# Interface preferences of a minibinder against a Streptomyces HxlR-type protein

The target is an HTH hxlR-type domain-containing protein from Streptomyces, with the sequence: MCGVTAAVAVIDGKWKTALLWLLEQGPRRPGELRRSLPGLREKVLTQALREMETDGLVHREVHDVVPPKTEYSLTPFGQELADALAPLSDWGHRRLEKLAAASGSGPAPAA

The starting design is a minibinder of 65 residues: SPLSEKELRDPNPDVRASWRNLRRARDLAREMAAAGEEGSEKQMRAFLRALREGIRIQRKLQAQQ

This is the structural model for those sequences.
Amino acid sequence: MCGVTAAVAVIDGKWKTALLWLLEQGPRRPGELRRSLPGLREKVLTQALREMETDGLVHREVHDVVPPKTEYSLTPFGQELADALAPLSDWGHRRLEKLAAASGSGPAPAA
Amino acid sequence: SPLSEKELRDPNPDVRASWRNLRRARDLAREMAAAGEEGSEKQMRAFLRALREGIRIQRKLQAQQ
């Protein structure tokens, strides 16, 4: 449990660790990320991805097609972060299950 | 990871430090997982320090872009 708590605290966000693990599997479009994380609303997803982009963890690619397609992927640093957390991978899978089952939305009840 | 090896030799010392810290966090996590139990409290604190420091430096590098 302490590894999960520590990772969440360091990455600073309920959804960011789940997003990190999903993006480790390959580039994803916003709709794919939302379908994988029930309860994650579009505005919350967009903010989390923007913060992860600011932290250098994800890269946003807009494909030059019609209509434009946006994909998110891990940067090399984001991949290394995922690799650093991988030995504690059980917490990653439990985290995804808890987010899907529990609150359905929003932050934890207490700050 | 092959990418982490390149960054460990980057001419920018902040890039080297950021990636060194993340590599250390990975090594500590592997040691704790291999033990079959959570690592010692000292190992956990070292893991958290390395992880936090690596991300802190990377955030600074991103702000300089």

The site lies mainly along the target helix that runs from P76 to R95. This helix presents the nonpolar residues F77, L81, A84, L85, P87, L88 and W91, bordered by the acidic E80 and D83. Neighbouring surface comes from the target's A7 and V10, and from T54, D55 and G56.

In the starting design, the binder's second helix follows this target helix, from W19 and L22 against target F77 to A29, R30 and A33 against target P87. The third helix contributes the nonpolar F47, L48 and L51, and its R59 forms a salt bridge with target D55. A short loop joins these two helices.

All structures and binding outcomes described here are computed predictions, not measurements. Each variant is made from the best design so far and compared with it.

## The central faces of the second and third helices

The A29I variant, altered in the second helix, is predicted to bind more weakly than the starting design. The binder's alanine rests against target P87 and L88, whereas the isoleucine variant cannot be placed on the target with confidence. A plausible inference is that the helices approach too closely here to admit a large, branched side chain. Alanine stays.

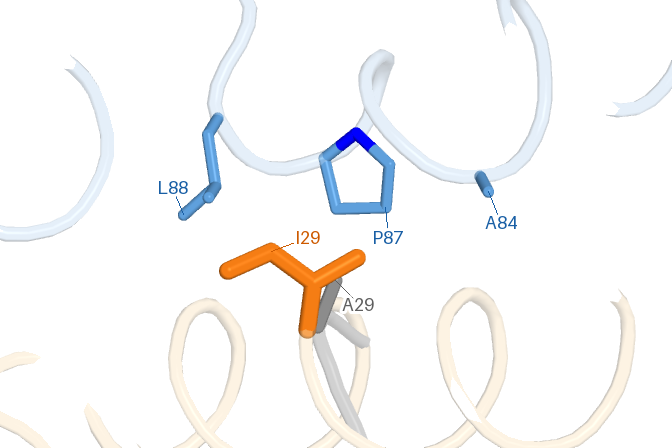
A29I, laid onto the earlier design's pose, with the old side chain in gray, the new one in orange and target A84, P87 and L88 in blue. The close-ups each come from a single predicted structure, whose polar contacts are dashed; a bond that most other predictions lack is treated as absent in the text.

In the third helix, L51F also gives a design predicted to bind more weakly. The binder's leucine lies against target V10 and L81, and no reliable arrangement of the complex emerges with phenylalanine. Both residues are hydrophobic, so the difficulty probably lies in the size and rigidity of the ring. The mutation is set aside.

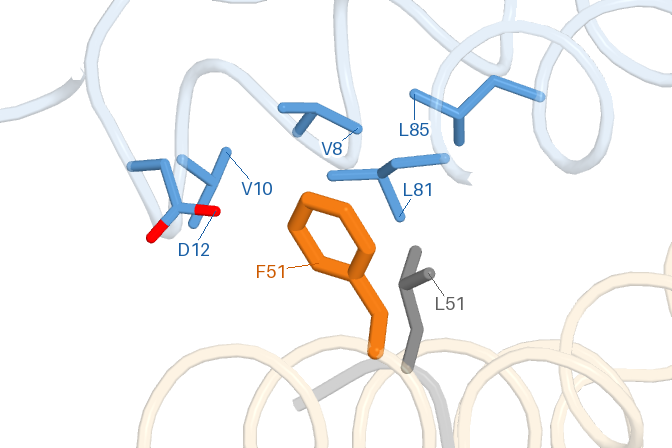
L51F among target V8, V10, D12, L81 and L85.

E38N/Q58Y changes the loop and the third helix together, and the variant is predicted to bind much more weakly. In the starting design, binder E38 has no stable contact with the target, while Q58 lies against target F77. The variant has no dependable pose from which to read new contacts, and the loss cannot be assigned to either mutation alone. Neither is kept.

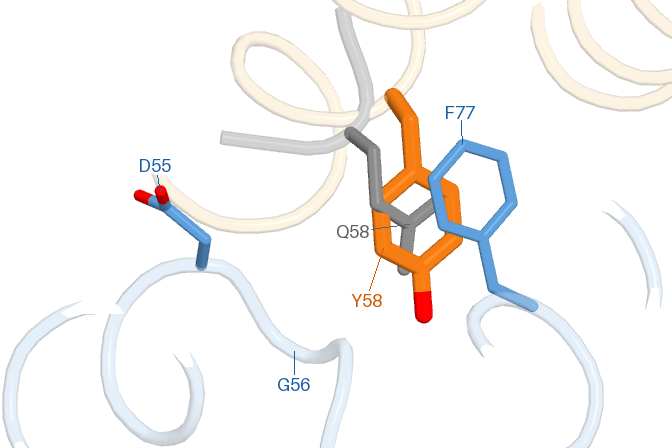
Q58Y beside target D55, G56 and F77.

With A29S in the second helix, the binder is predicted to bind much more tightly. Serine preserves the contacts that alanine makes with target P87 and L88, and it adds a hydrogen bond to the backbone of target A84. Its hydroxyl adds little volume, which probably lets it reach the target's main chain in a space too narrow for isoleucine. This variant becomes the best design so far.

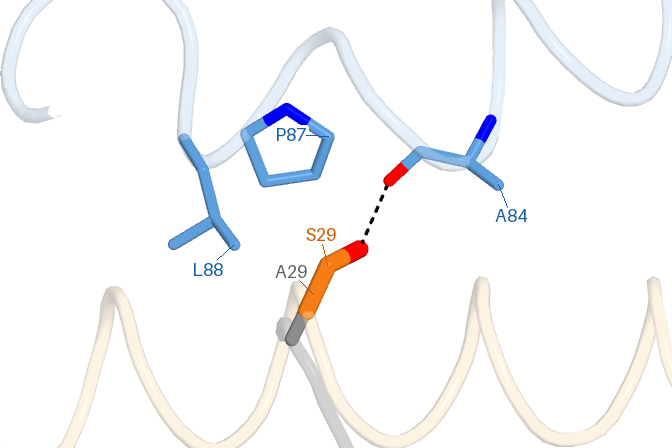
A29S facing target A84, P87 and L88.

Adding R30E/G39P, in the second helix and the loop, yields a variant predicted to bind more tightly. The binder's glutamate touches target P87, as the arginine does. Proline meets target W91, where glycine has no lasting contact, and binder M44 gains a contact with target A6. Proline can both stiffen a loop and lie against an aromatic ring, but its contribution cannot be separated from that of the charge reversal. Both mutations are carried forward.

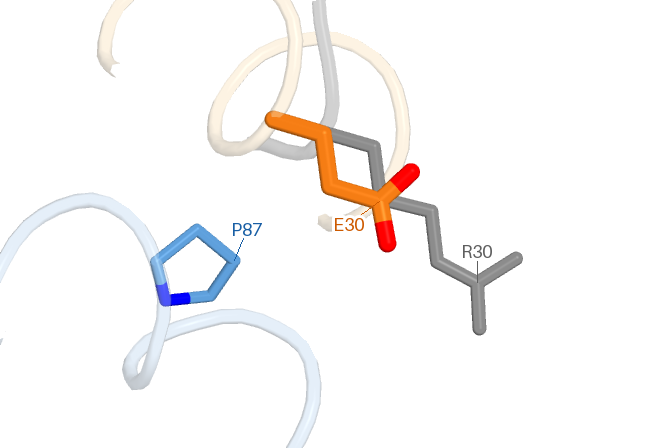
R30E next to target P87.

The L51I variant is predicted to bind more tightly again. In the third helix, leucine touches target V10 and L81, whereas isoleucine retains only L81, and binder I55 loses its own contact with that residue. The contacts therefore do not explain the gain. Taken with L51F, the result suggests that the shape of this side chain matters more than its bulk. Isoleucine joins the best design so far, which now carries A29S/R30E/G39P/L51I.

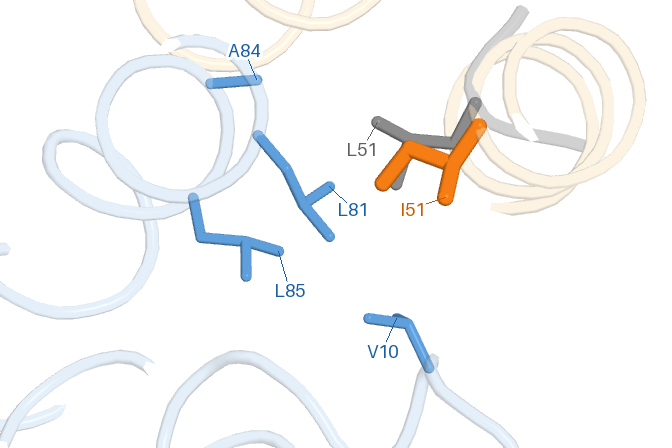
L51I with target V10, L81, A84 and L85.

## The patch around target F77

Q58I, toward the end of the third helix, produces a design predicted to bind much more weakly. Isoleucine lies against target F77 just as glutamine does, and packing contacts appear between binder I55 and target F77 and between binder R59 and target D55. These additions offer no account of the loss. The position may prefer a flexible side chain with a polar tip, which would also fit E38N/Q58Y. Glutamine is retained.

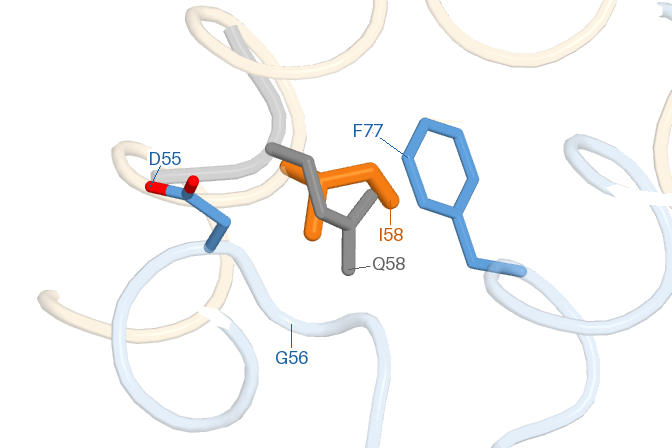
Q58I beside target D55, G56 and F77.

When L22V shortens a side chain in the second helix, the binder is predicted to bind more weakly. Leucine spans target F77, E80 and L81, but valine reaches only F77 and E80. The lost hydrophobic contact with L81 is a likely cause, and valine's lower preference for helices may add to it. Leucine remains in place.

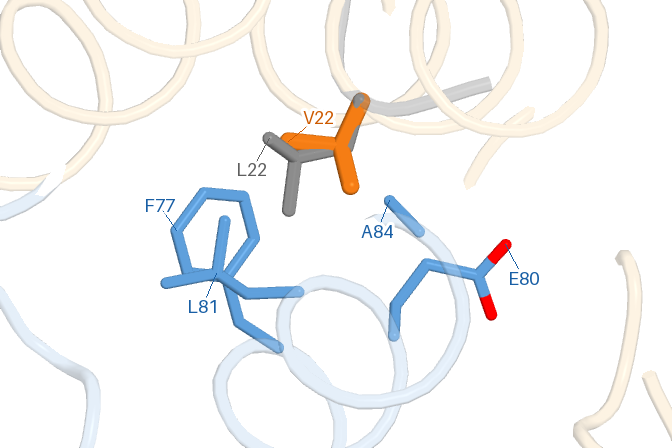
L22V opposite target F77, E80, L81 and A84.

## The connecting loop and the helix leading into it

The loop variant E38D is predicted to bind about as tightly as the best design so far. In that design, binder E38 forms a salt bridge with target R95. Aspartate maintains the bridge and also touches target W91. The shorter acid is apparently tolerated, but its added contact brings no evident advantage, and the mutation is not adopted.

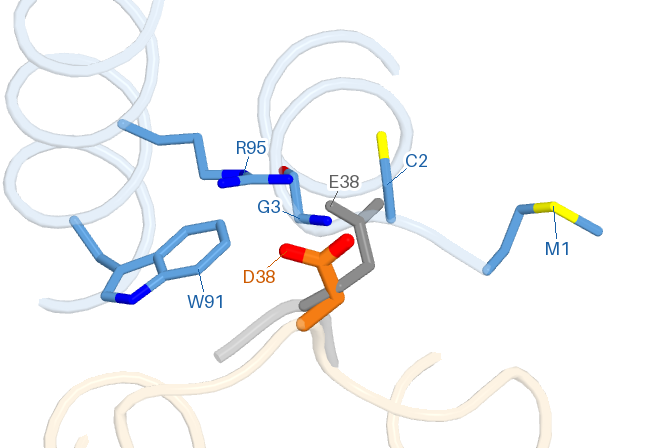
E38D near target M1, C2, G3, W91 and R95.

With A33W, near the end of the second helix, the design is predicted to bind more weakly. Alanine touches only target P87, while tryptophan extends across P87, D90, W91 and R94. At the same time, binder E30 loses its contact with target P87. The large ring may gain its wider footprint at the cost of the close seating of the helix. Alanine is kept.

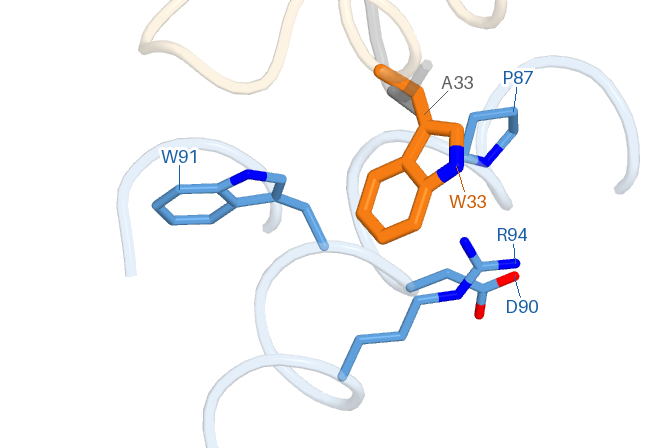
A33W with target P87, D90, W91 and R94.

The S29A/R59K variant, changed in the second and third helices, is predicted to bind more weakly. In the best design so far, binder S29 hydrogen bonds to the backbone of target A84 and L88. Alanine gives up this bonding while still touching P87 and L88. Lysine keeps the arginine's contact with target T54 but lacks its salt bridge to target D55. The earlier A29S result implicates the missing hydroxyl, although the share due to R59K is unknown. Neither mutation is carried forward.

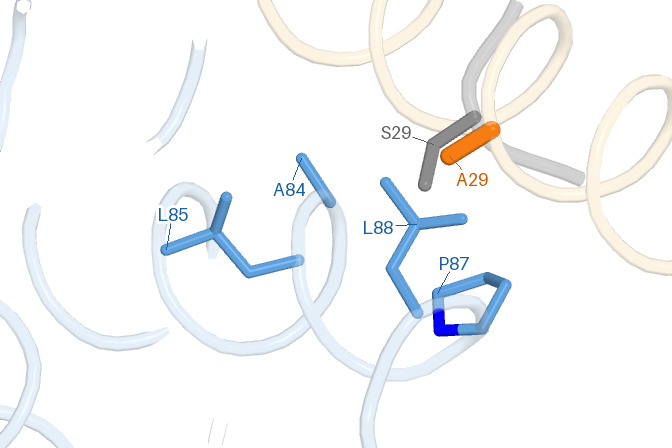
S29A facing target A84, L85, P87 and L88.

G36I/E37I places adjacent isoleucines in the loop, and the resulting design is predicted to bind much more weakly. Binder G36 and E37 only graze target W91, and neither isoleucine holds a contact with the target. So small a change in contacts hardly explains so large a loss. Glycine can adopt backbone angles that branched residues resist, so the pair may distort the turn, though neither mutation is tested alone. The loop is left as it is.

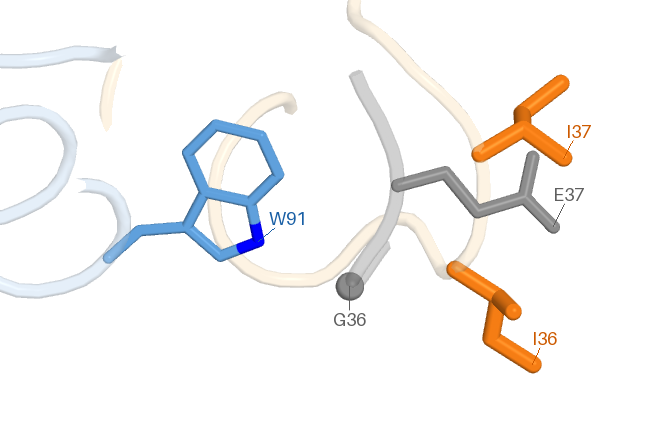
G36I/E37I near target W91.

For E38M, predicted binding is essentially unchanged. Methionine gives up the salt bridge between the binder's loop and target R95, and instead lies against target M1, W91 and R95. Nonpolar contact may compensate for the lost charge pair, or the position may simply contribute little, and either reading is compatible with E38D. Glutamate stays.

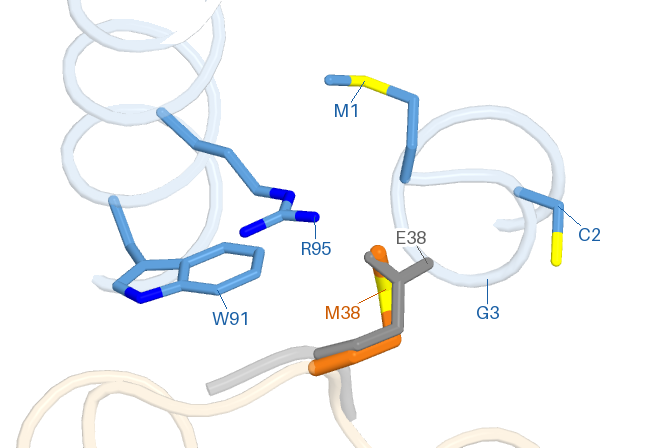
E38M with target M1, C2, G3, W91 and R95.

The R26Y/P39W variant, with aromatic residues in the second helix and the loop, is predicted to bind much more weakly. Binder R26 lies against target D83 and A84 and forms a salt bridge with D83, whereas tyrosine touches A84 and P87 and has no charge to pair. Tryptophan meets target M1 in place of the proline's partner, W91. Elsewhere, binder L3 gains contacts with target E80 and D83, and binder E37 pairs with target R95. These gains apparently fail to offset the loss of the D83 bridge, the proline or both, and the pair is discarded.

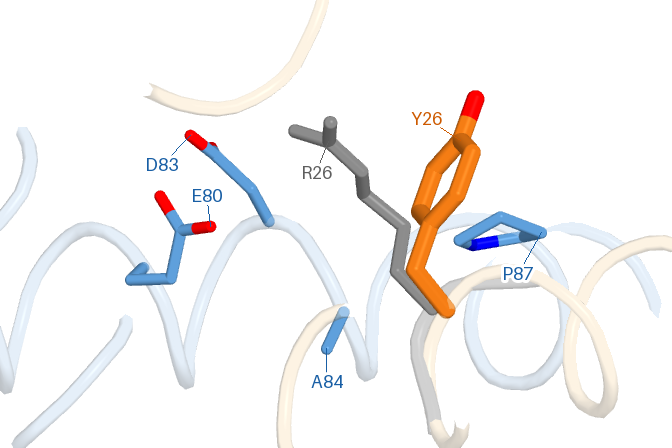
R26Y opposite target E80, D83, A84 and P87.

## The margins of the hydrophobic surface

S18G, in the second helix, gives a binder predicted to bind more weakly. Serine and glycine each make only glancing contact with target F77, so the interface offers no direct explanation. Glycine tends to destabilize helices and may loosen the segment that carries binder W19 and L22. Serine is retained.

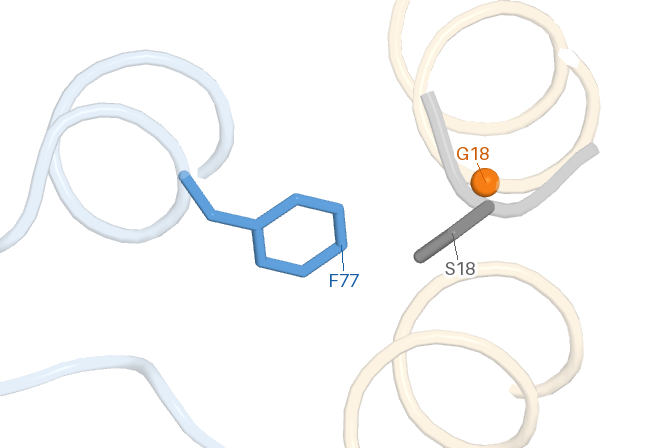
S18G beside target F77.

With M44F in the third helix, the design is predicted to bind neither more tightly nor more weakly. Methionine rests on target L88 in the best design so far, while phenylalanine contacts target M1 and A6 instead. One nonpolar contact surface seems to substitute for another, and the mutation is not taken up.

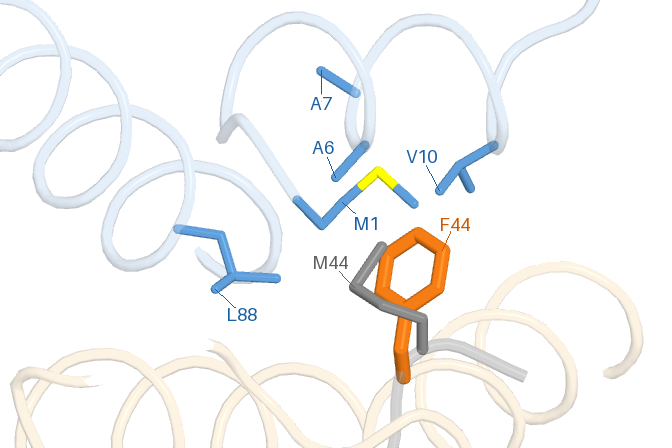
M44F among target M1, A6, A7, V10 and L88.

M44I likewise leaves predicted binding about the same. Isoleucine touches target A6 and gives up the methionine's contact with target L88. Since flexible, aromatic and branched side chains fare alike, this position probably has room for several hydrophobic shapes. Methionine remains.

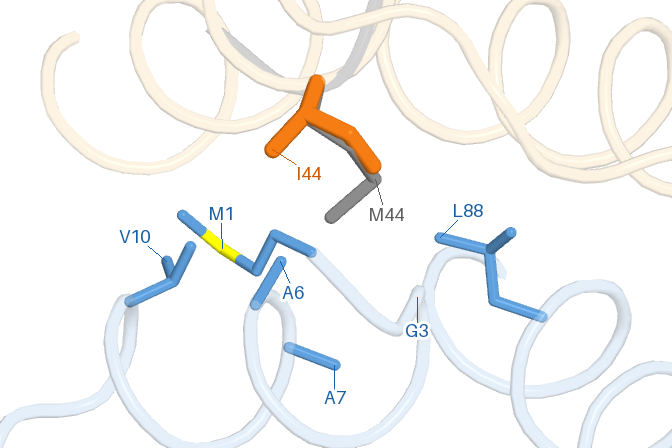
M44I with target M1, G3, A6, A7, V10 and L88.

The G54W variant, altered in the third helix, is predicted to bind much more weakly. The binder's glycine just brushes target F77, and with tryptophan the complex has no trustworthy pose. The sparse contact at glycine need not mark an empty pocket, and a large ring here may collide with the target or with the binder's own neighbouring residues. Glycine is kept.

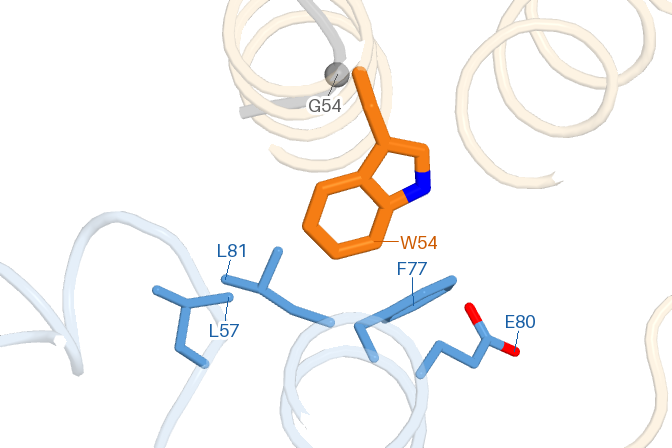
G54W near target L57, F77, E80 and L81.

## The interface as a whole

The best design overall carries A29S/R30E/G39P/L51I and is predicted to bind much more tightly than the starting design, with a confidently modelled interface. Its sequence is: SPLSEKELRDPNPDVRASWRNLRRARDLSEEMAAAGEEPSEKQMRAFLRAIREGIRIQRKLQAQQ

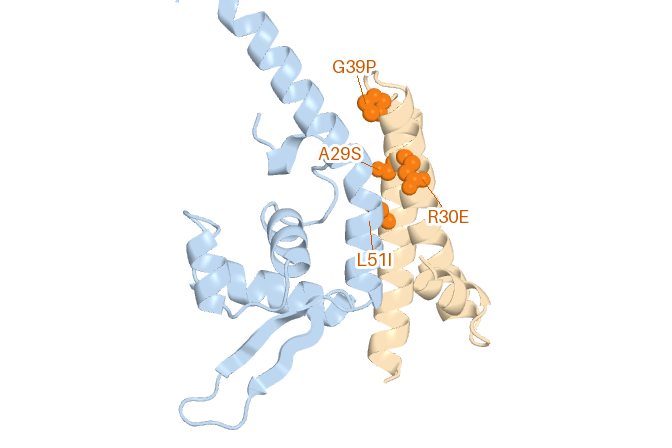
The whole final complex, with the target in pale blue, the binder in pale orange and the side chains changed by A29S/R30E/G39P/L51I as orange spheres.

The predictions favor a binder that covers the nonpolar face of the target helix with closely fitted side chains. Binder W19 and L22 cover the region around target F77, with leucine providing a reach to L81 that valine lacks. Binder I51 also meets target L81, and isoleucine is preferred there to leucine, which is preferred to phenylalanine. Binder M32 and F47 against target L88, and L48 against target V10, complete this surface in the model, although these positions, like W19, are not varied.

The clearest single gain comes from serine at binder position 29, a small side chain able to hydrogen bond to the target backbone. Glutamine is favored at position 58, and E30 and P39 are favored as a pair, with the proline against target W91. Binder R26 and R59 form salt bridges with target D83 and D55 and appear worth preserving, though each is replaced only alongside another mutation. Position 38 accepts either acid or methionine, and position 44 accepts several hydrophobic residues.

The predictions disfavor bulky side chains at binder positions 29, 33 and 54, glycine within the helix at position 18, and paired isoleucines at loop positions 36 and 37. Added contacts alone are a poor guide on this surface, where the designs expected to bind most tightly keep small residues at the points of close approach and give the target's polar groups suitable partners.